# Substitutions at the interface of a minibinder with an HU family protein

The target was an HU family DNA-binding protein from Bacteria candidate phyla.

Target sequence: MTRADLIEVLAFASGSSKAASERALNAFLAGIRDGLRNGGSTTISGFGTFVVARRAARNGTNPRTGRGIRIPPARVPRFRPSRGLRAALR

Starting minibinder: DDNVKMVAKFFFAIAAIITWIESGDDDIEEEEELLKEIIEAVKNGESRETIEKKLQKLLEEIQKKLQ

In silico complex, binder last:
């Protein structure tokens, strides 16, 4: 999986130029990298906010048996699209 | 609209996968494989409906892992 591959699928999905798709991807990747380095959150202007948070250990239910299971703590990525991106989703 | 929805879905999936790779999580092989299949489908000129179905499958796997 390469950056060129990602640009290709984004241009396909958007119907936009590869240049526009590349700019969007570059900003997106930079935001993810910054957020992961800080262990918290980062906001990409015009796109959204990326958060890496820790999920505490918790109990769950095994869907096959109905029995309780322990779910270990995990790092969970979350993304919240900006108002501008959400408007484009309509 | 439909294009923008697909773009947002792709960005969401890319964000999740890259985050897991950067954090050293090696339990993402299914998600990576599905994304590779989508990339190849786009390159091969498969229908938008087929690509959208593959993308929906990828999103479902990511959501399971986020739960």
């Amino acid at each position: 999986m390469t950056r060129a591959d990602l640009i290709e699928v984004l241009a396909f999905a958007s119907g936009s130029s590869k240049a526009a798709s590349e700019r969007a991807l570059n900003a997106f990747l930079a935001g993810i990298r910054d957020g992961l380095r800080n262990g918290g959150s980062t906001t990409i202007s015009g796109f959204g906010t990326f958060v890496v948070a820790r999920r505490a250990a918790r109990n769950g239910t095994n869907p096959r048996t109905g029995r309780g299971i322990r779910i270990p703590p995990a790092r969970v990525p979350r993304f919240r699209p900006s108002r501008g991106l959400r408007a484009a989703l309509r | 609209d439909d294009n923008v929805k697909m773009v947002a879905k792709f960005f969401f999936a890319i964000a999740a996968i890259i985050t897991w790779i950067e954090s050293g999580d090696d339990d993402i092989e299914e998600e990576e494989e599905l994304l590779k299949e989508i990339i190849e489908a786009v390159k091969n000129g498969e229908s938008r409906e087929t690509i959208e179905k593959k993308l929906q499958k990828l999103l479902e796997e990511i959501q399971k892992k986020l739960q």

All structures and binding changes described here were predicted computationally, and none was measured experimentally.

## The first helix and its flanks

In the first round, D1H+A15F+E22L+R48K sharply reduced predicted binding. No reliable complex emerged, so the starting design remained the parent. Binder A15 had rested against target F28 and F50, where a phenyl ring may not fit, while binder R48 had hydrogen-bonded to the backbone of target A13. Neither loss could be singled out as the cause.

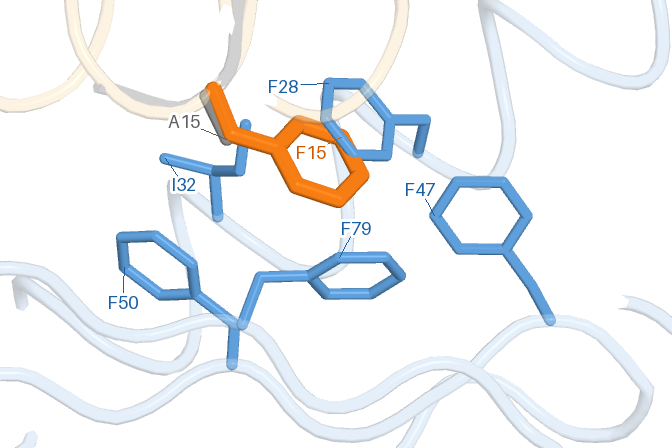
A15F overlaid on the parent's pose near target F28, F47 and F50, with the old side chain gray, the new one orange and target residues blue. Only one of the repeated predictions is pictured each time, with dashes for its possible hydrogen bonds; the description keeps to bonds found in a majority of the models.

K5R left computed binding essentially unchanged and was not kept. The side chain, on the binder's first helix, shifted from target L89 to neighbouring A88. One long, positively charged residue apparently served about as well as the other.

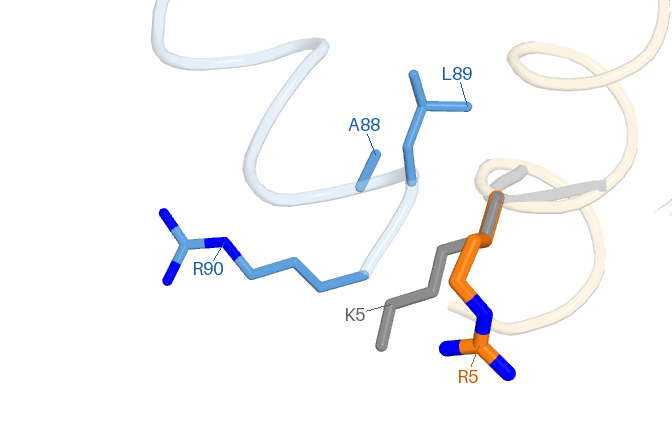
K5R beside target A88, L89 and R90, with the old binder overlaid on the new pose.

With V7H+L66Q+Q67G, the modelled interface deteriorated severely, and the variant, lacking a dependable pose, was discarded. Binder V7 had lain against target A13 and S14, a spot possibly too tight for histidine. The other substitutions altered the binder's C-terminus near target R55 and may also have contributed.

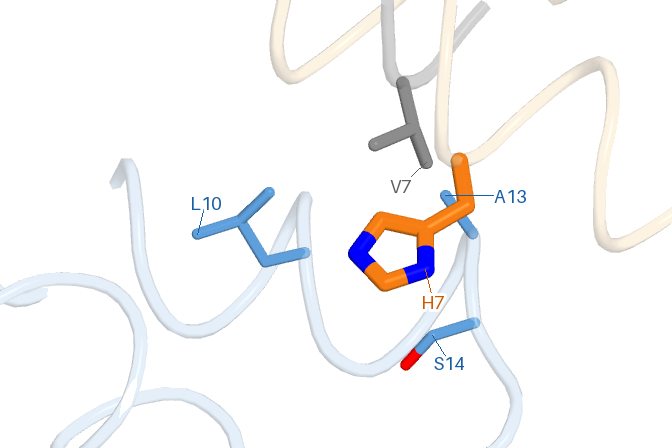
V7H near target L10, A13 and S14.

K43E had a negative predicted effect, and the parent was retained. On the second helix, binder K43 had formed a salt bridge with target D5. Glutamate placed a like charge beside that aspartate, probably turning attraction into repulsion. Binder F11 also lost contact with target L25.

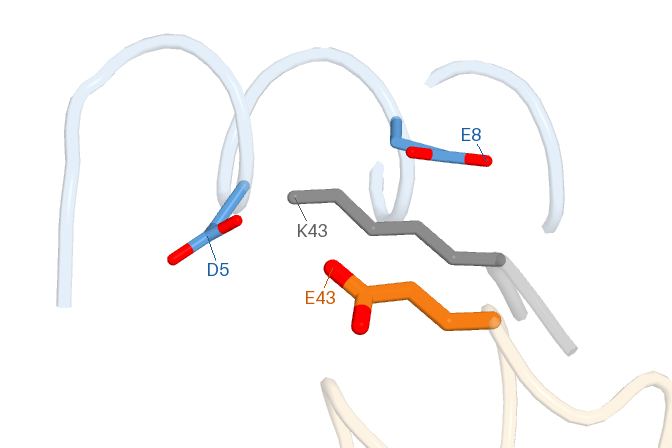
K43E beside target D5 and E8.

## The hydrophobic centre and its surroundings

Computed binding went up with A8L, which became the new parent. In the first helix, alanine had packed against target L89, whereas leucine lightly touched target F47, L85 and L89. Elsewhere, binder A15 gained target F47, binder T19 gained target F79, and binder Q63 hydrogen-bonded to target R86. The larger nonpolar side chain may thus have helped by adjusting how the binder sat.

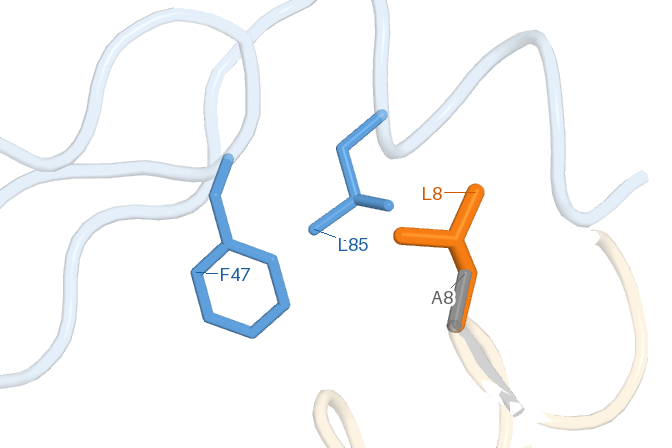
A8L near target F47 and L85, with the old binder overlaid on the new pose.

L8F+F11Y+A15R was expected to reduce affinity greatly, yielded no credible complex and was dropped. Binder F11 had nestled among target L10, A24, L25, F28 and F47, and binder A15 among target F28, F47, F50 and F79. Burying a hydroxyl and a charge in such nonpolar surroundings was probably costly, although the added bulk at position 8 could also have mattered.

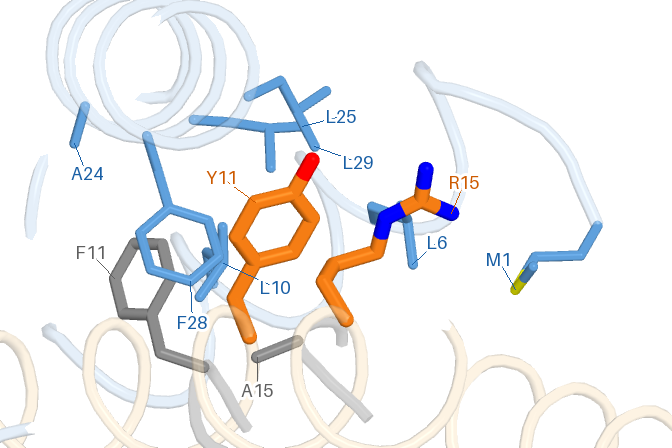
F11Y and A15R overlaid on the parent's pose, with target residues including L10, A24, L25 and F28.

M6F alone lowered predicted binding steeply and was rejected. The ring kept methionine's contacts with target F12 and A13 and added target V9, but the surrounding packing rearranged. Binder F10 exchanged target A13 for L6 and L10, binder F11 lost target A24, and binder I39 lost target V9. A rigid ring may have suited this surface less well than a flexible chain.

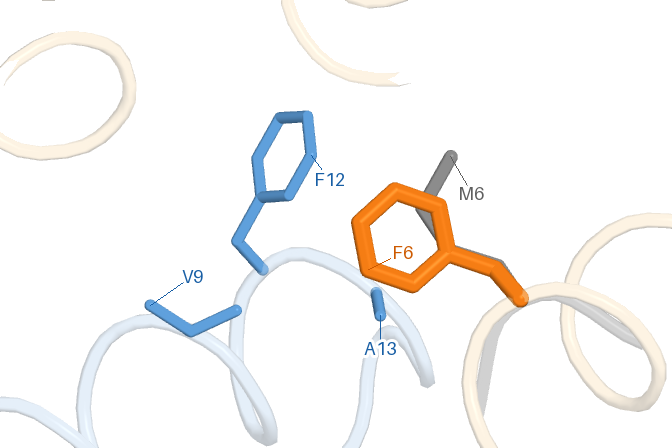
M6F against target V9, F12 and A13.

For N3S+F12D+T19Y, the predicted effect was strongly negative, with no trustworthy pose, and the parent stood. Binder F12 had packed against target F79, P81, L85 and L89, a hydrophobic patch poorly suited to aspartate. The variant also replaced binder N3, which had hydrogen-bonded to the backbone of target S14, and enlarged binder T19 beside target F50 and F79, so the cause remained uncertain.

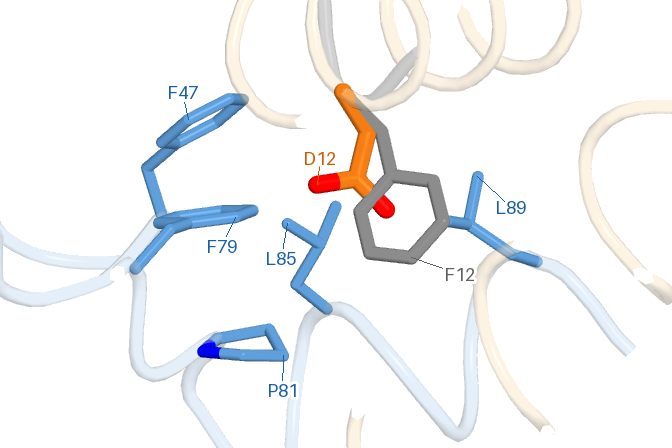
F12D overlaid on the parent's pose among target F47, F79, P81, L85 and L89.

Computed binding fell heavily with E22D+I39L+V42A, which could not be placed reliably and was set aside. On the second helix, binder I39 and V42 had together covered target D5, V9 and F12, while binder E22 had leaned on target P77. The substitutions were chemically mild, but their combined changes in shape may have loosened this packing.

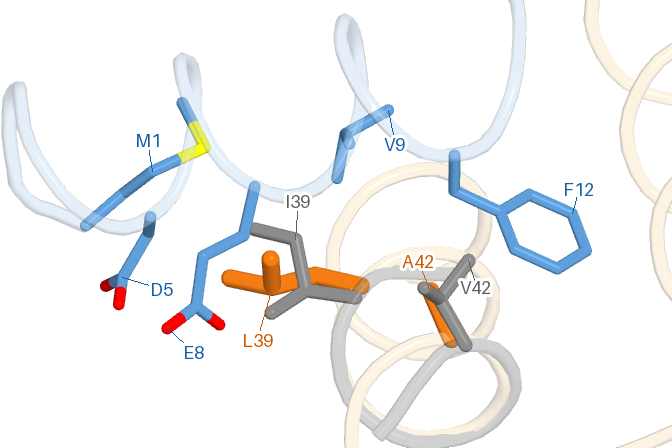
I39L and V42A facing target M1, D5, E8, V9 and F12.

F10V+F11L+A16S+Q56D left predicted binding about the same and was not carried forward. Binder V10 kept target V9 but lost A13, and binder L11 kept target F28 and F47 but lost L10, A24 and L25. Binder S16 still grazed target F79, D56 had no stable partner, and I38 newly met target V9. Smaller hydrophobic residues could therefore replace both rings, at least in this combination.

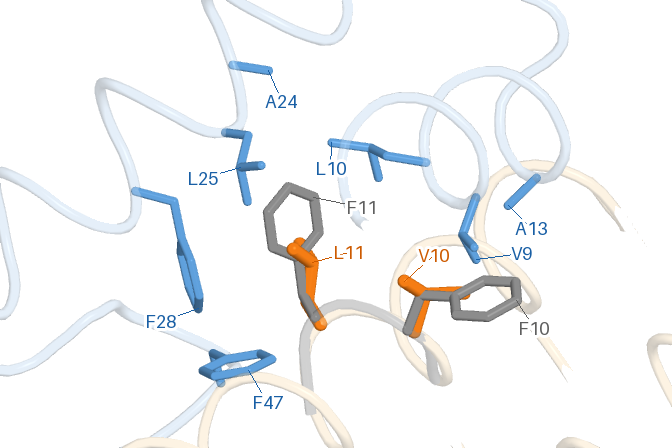
F11L and F10V near target V9, L10, A13, F28 and F47.

The modelled interface improved with K5R+V7A+L35F, which became the parent. Binder R5 hydrogen-bonded to the backbone of target A88 and R90, residues that lysine had only brushed. On the second helix, binder F35 added target L6 to the existing contact with M1, whereas binder A7 sat more loosely against target A13 and S14. Binder L8 settled onto target L85, and binder Q63 lost its bond to target R86. Since K5R alone had been neutral in an earlier parent, the gain could not be assigned to arginine.

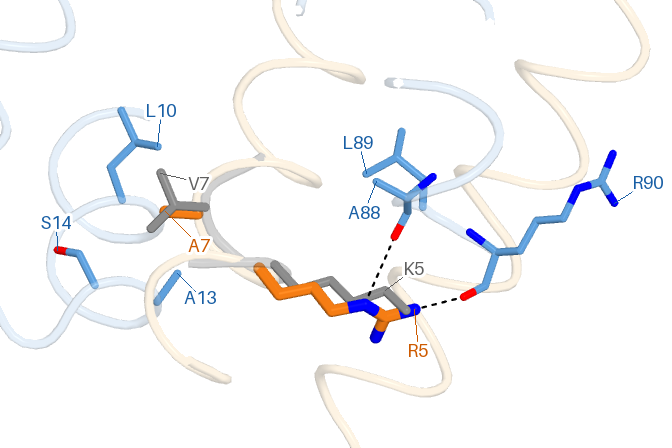
K5R and V7A with target L10, A13, S14, A88, L89 and R90.

I17L made no appreciable difference to computed binding and was not retained. Neither side chain at this first-helix position touched the target consistently, which probably explained the tolerance, although binder L8 lost target L85 and binder I39 lost target M1.

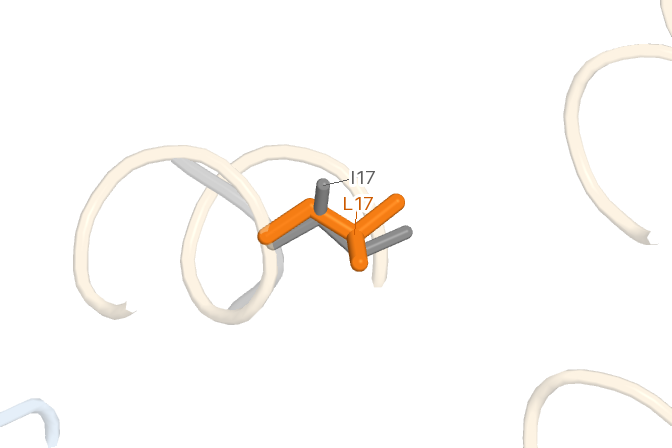
I17L, with no target residue close enough to be drawn.

Predicted binding was much reduced by K9L+F10I+F11M+D25E, so the parent stayed. Binder L9 still met target L89, but I10 lost target A13, M11 lost target A24, and E25 no longer brushed target R55. Hydrogen bonds from binder N3 and R5 to the backbone of target S14 and R90, respectively, also disappeared. Because replacing both rings had been tolerated before, the particular side-chain shapes or the lost bonds seemed likelier explanations than aromaticity itself.

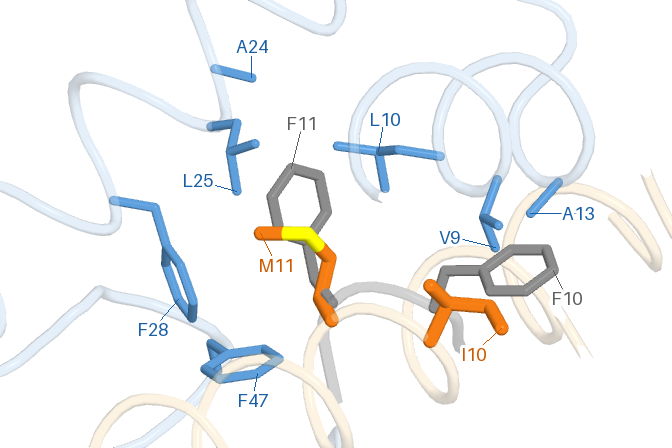
F11M and F10I near target V9, L10, A13, A24, F28 and F47.

## The margins of the interface

R5K+F10Y+K43L+Q67R drove computed binding far down, gave no convincing complex and was abandoned. It removed the arginine that had bonded to the target's C-terminal backbone and the lysine paired with target D5. It also added a hydroxyl near target V9 and A13 and a positive charge near target R86. Any of these could have contributed.

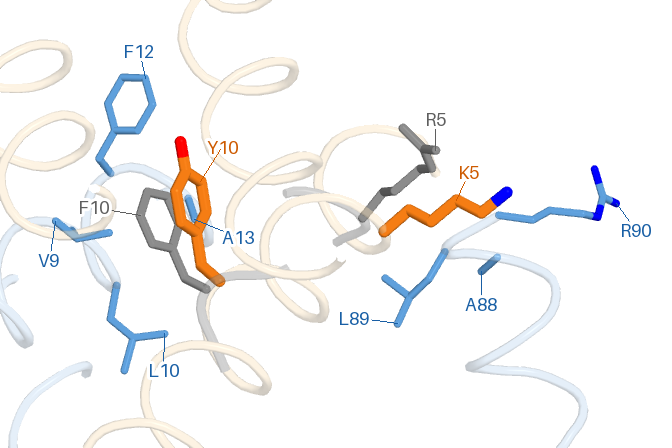
F10Y and R5K with target V9, L10, F12, A13, A88, L89 and R90.

The modelled interface deteriorated markedly with T19M+E22M+I39Y, which likewise lacked a reliable pose and was not kept. Binder T19 and E22 had lain on the target strand around P77, and binder I39 against target M1, D5 and V9. Larger residues at positions 19 and 39 may have crowded these surfaces.

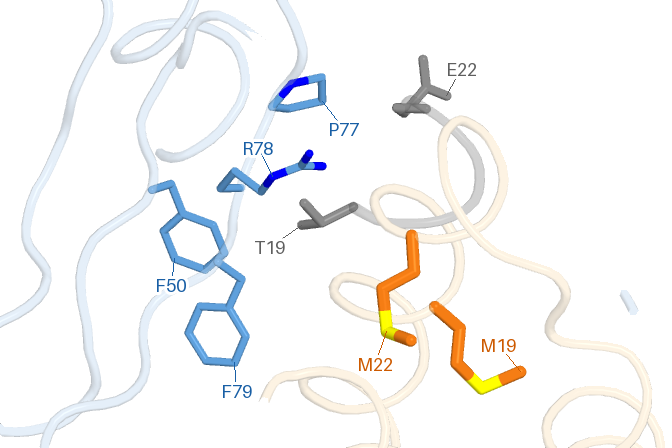
T19M and E22M overlaid on the parent's pose beside target F50, P77, R78 and F79.

E22A+S23A+Q63E+L66I was expected to enhance affinity and became the parent. On the third helix, binder E63 formed a salt bridge with target R86, which glutamine had only grazed, and binder I66 preserved the packing on target P81. Binder A23 stayed against target V76 and P77, while A22 loosened from P77. Binder L8 lost target L85, and binder Q56 lost a hydrogen bond to the backbone of target L89. The charge pair was a plausible, though not isolated, source of the gain.

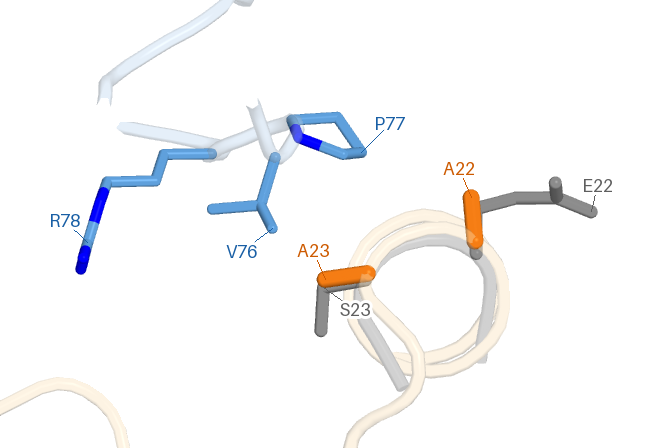
S23A and E22A beside target V76, P77 and R78.

M6F, applied to this parent, again had a strongly negative predicted effect and was rejected. Phenylalanine touched target F12 and A13 just as methionine had, so the contacts did not explain the decline.

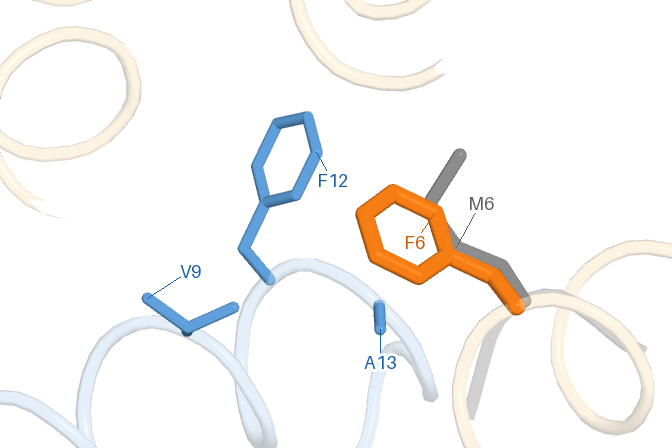
M6F near target V9, F12 and A13.

## What the target wants from a binder

The best design carried K5R+V7A+A8L+E22A+S23A+L35F+Q63E+L66I. Its complex was modelled with confidence, and its predicted binding far exceeded that of the starting design.

Final sequence: DDNVRMALKFFFAIAAIITWIAAGDDDIEEEEELFKEIIEAVKNGESRETIEKKLQKLLEEIEKKIQ

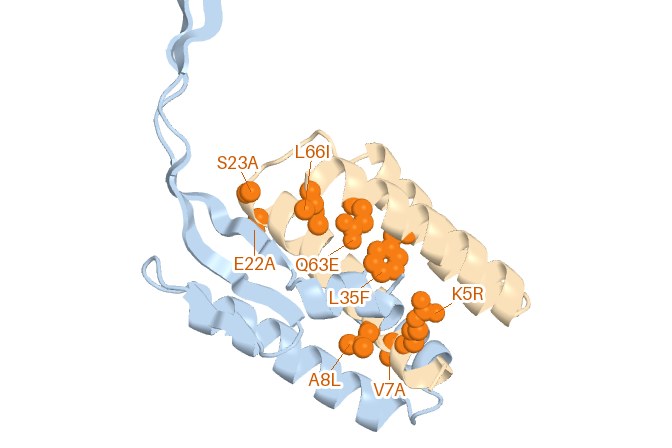
The final complex, with the target pale blue, the binder pale orange and side chains differing from the start as orange spheres.

The predictions favored a nonpolar first helix, with binder F11, F12 and a small A15 covering the patch around target F28, F47, F50 and F79. Leucine was preferred to alanine at binder position 8, and methionine to phenylalanine at position 6. Positions 10 and 11 tolerated valine and leucine in one combination. Binder F35, I39 and V42 supplied hydrophobic cover along the target's first helix, while compact T19 and A23 lay against the strand around target P77.

At the margins, the favored design paired binder K43 with target D5 and binder E63 with target R86, and offered hydrogen bonds to the target backbone from binder N3, R5 and R48. The clearest things to avoid, on these predictions, were phenylalanine at binder position 6 and a negative charge at 43. Polar or charged groups at 11, 12 and 15, and extra bulk at 7, 15, 19 and 39, also appeared unfavorable, although they were tested only alongside other substitutions.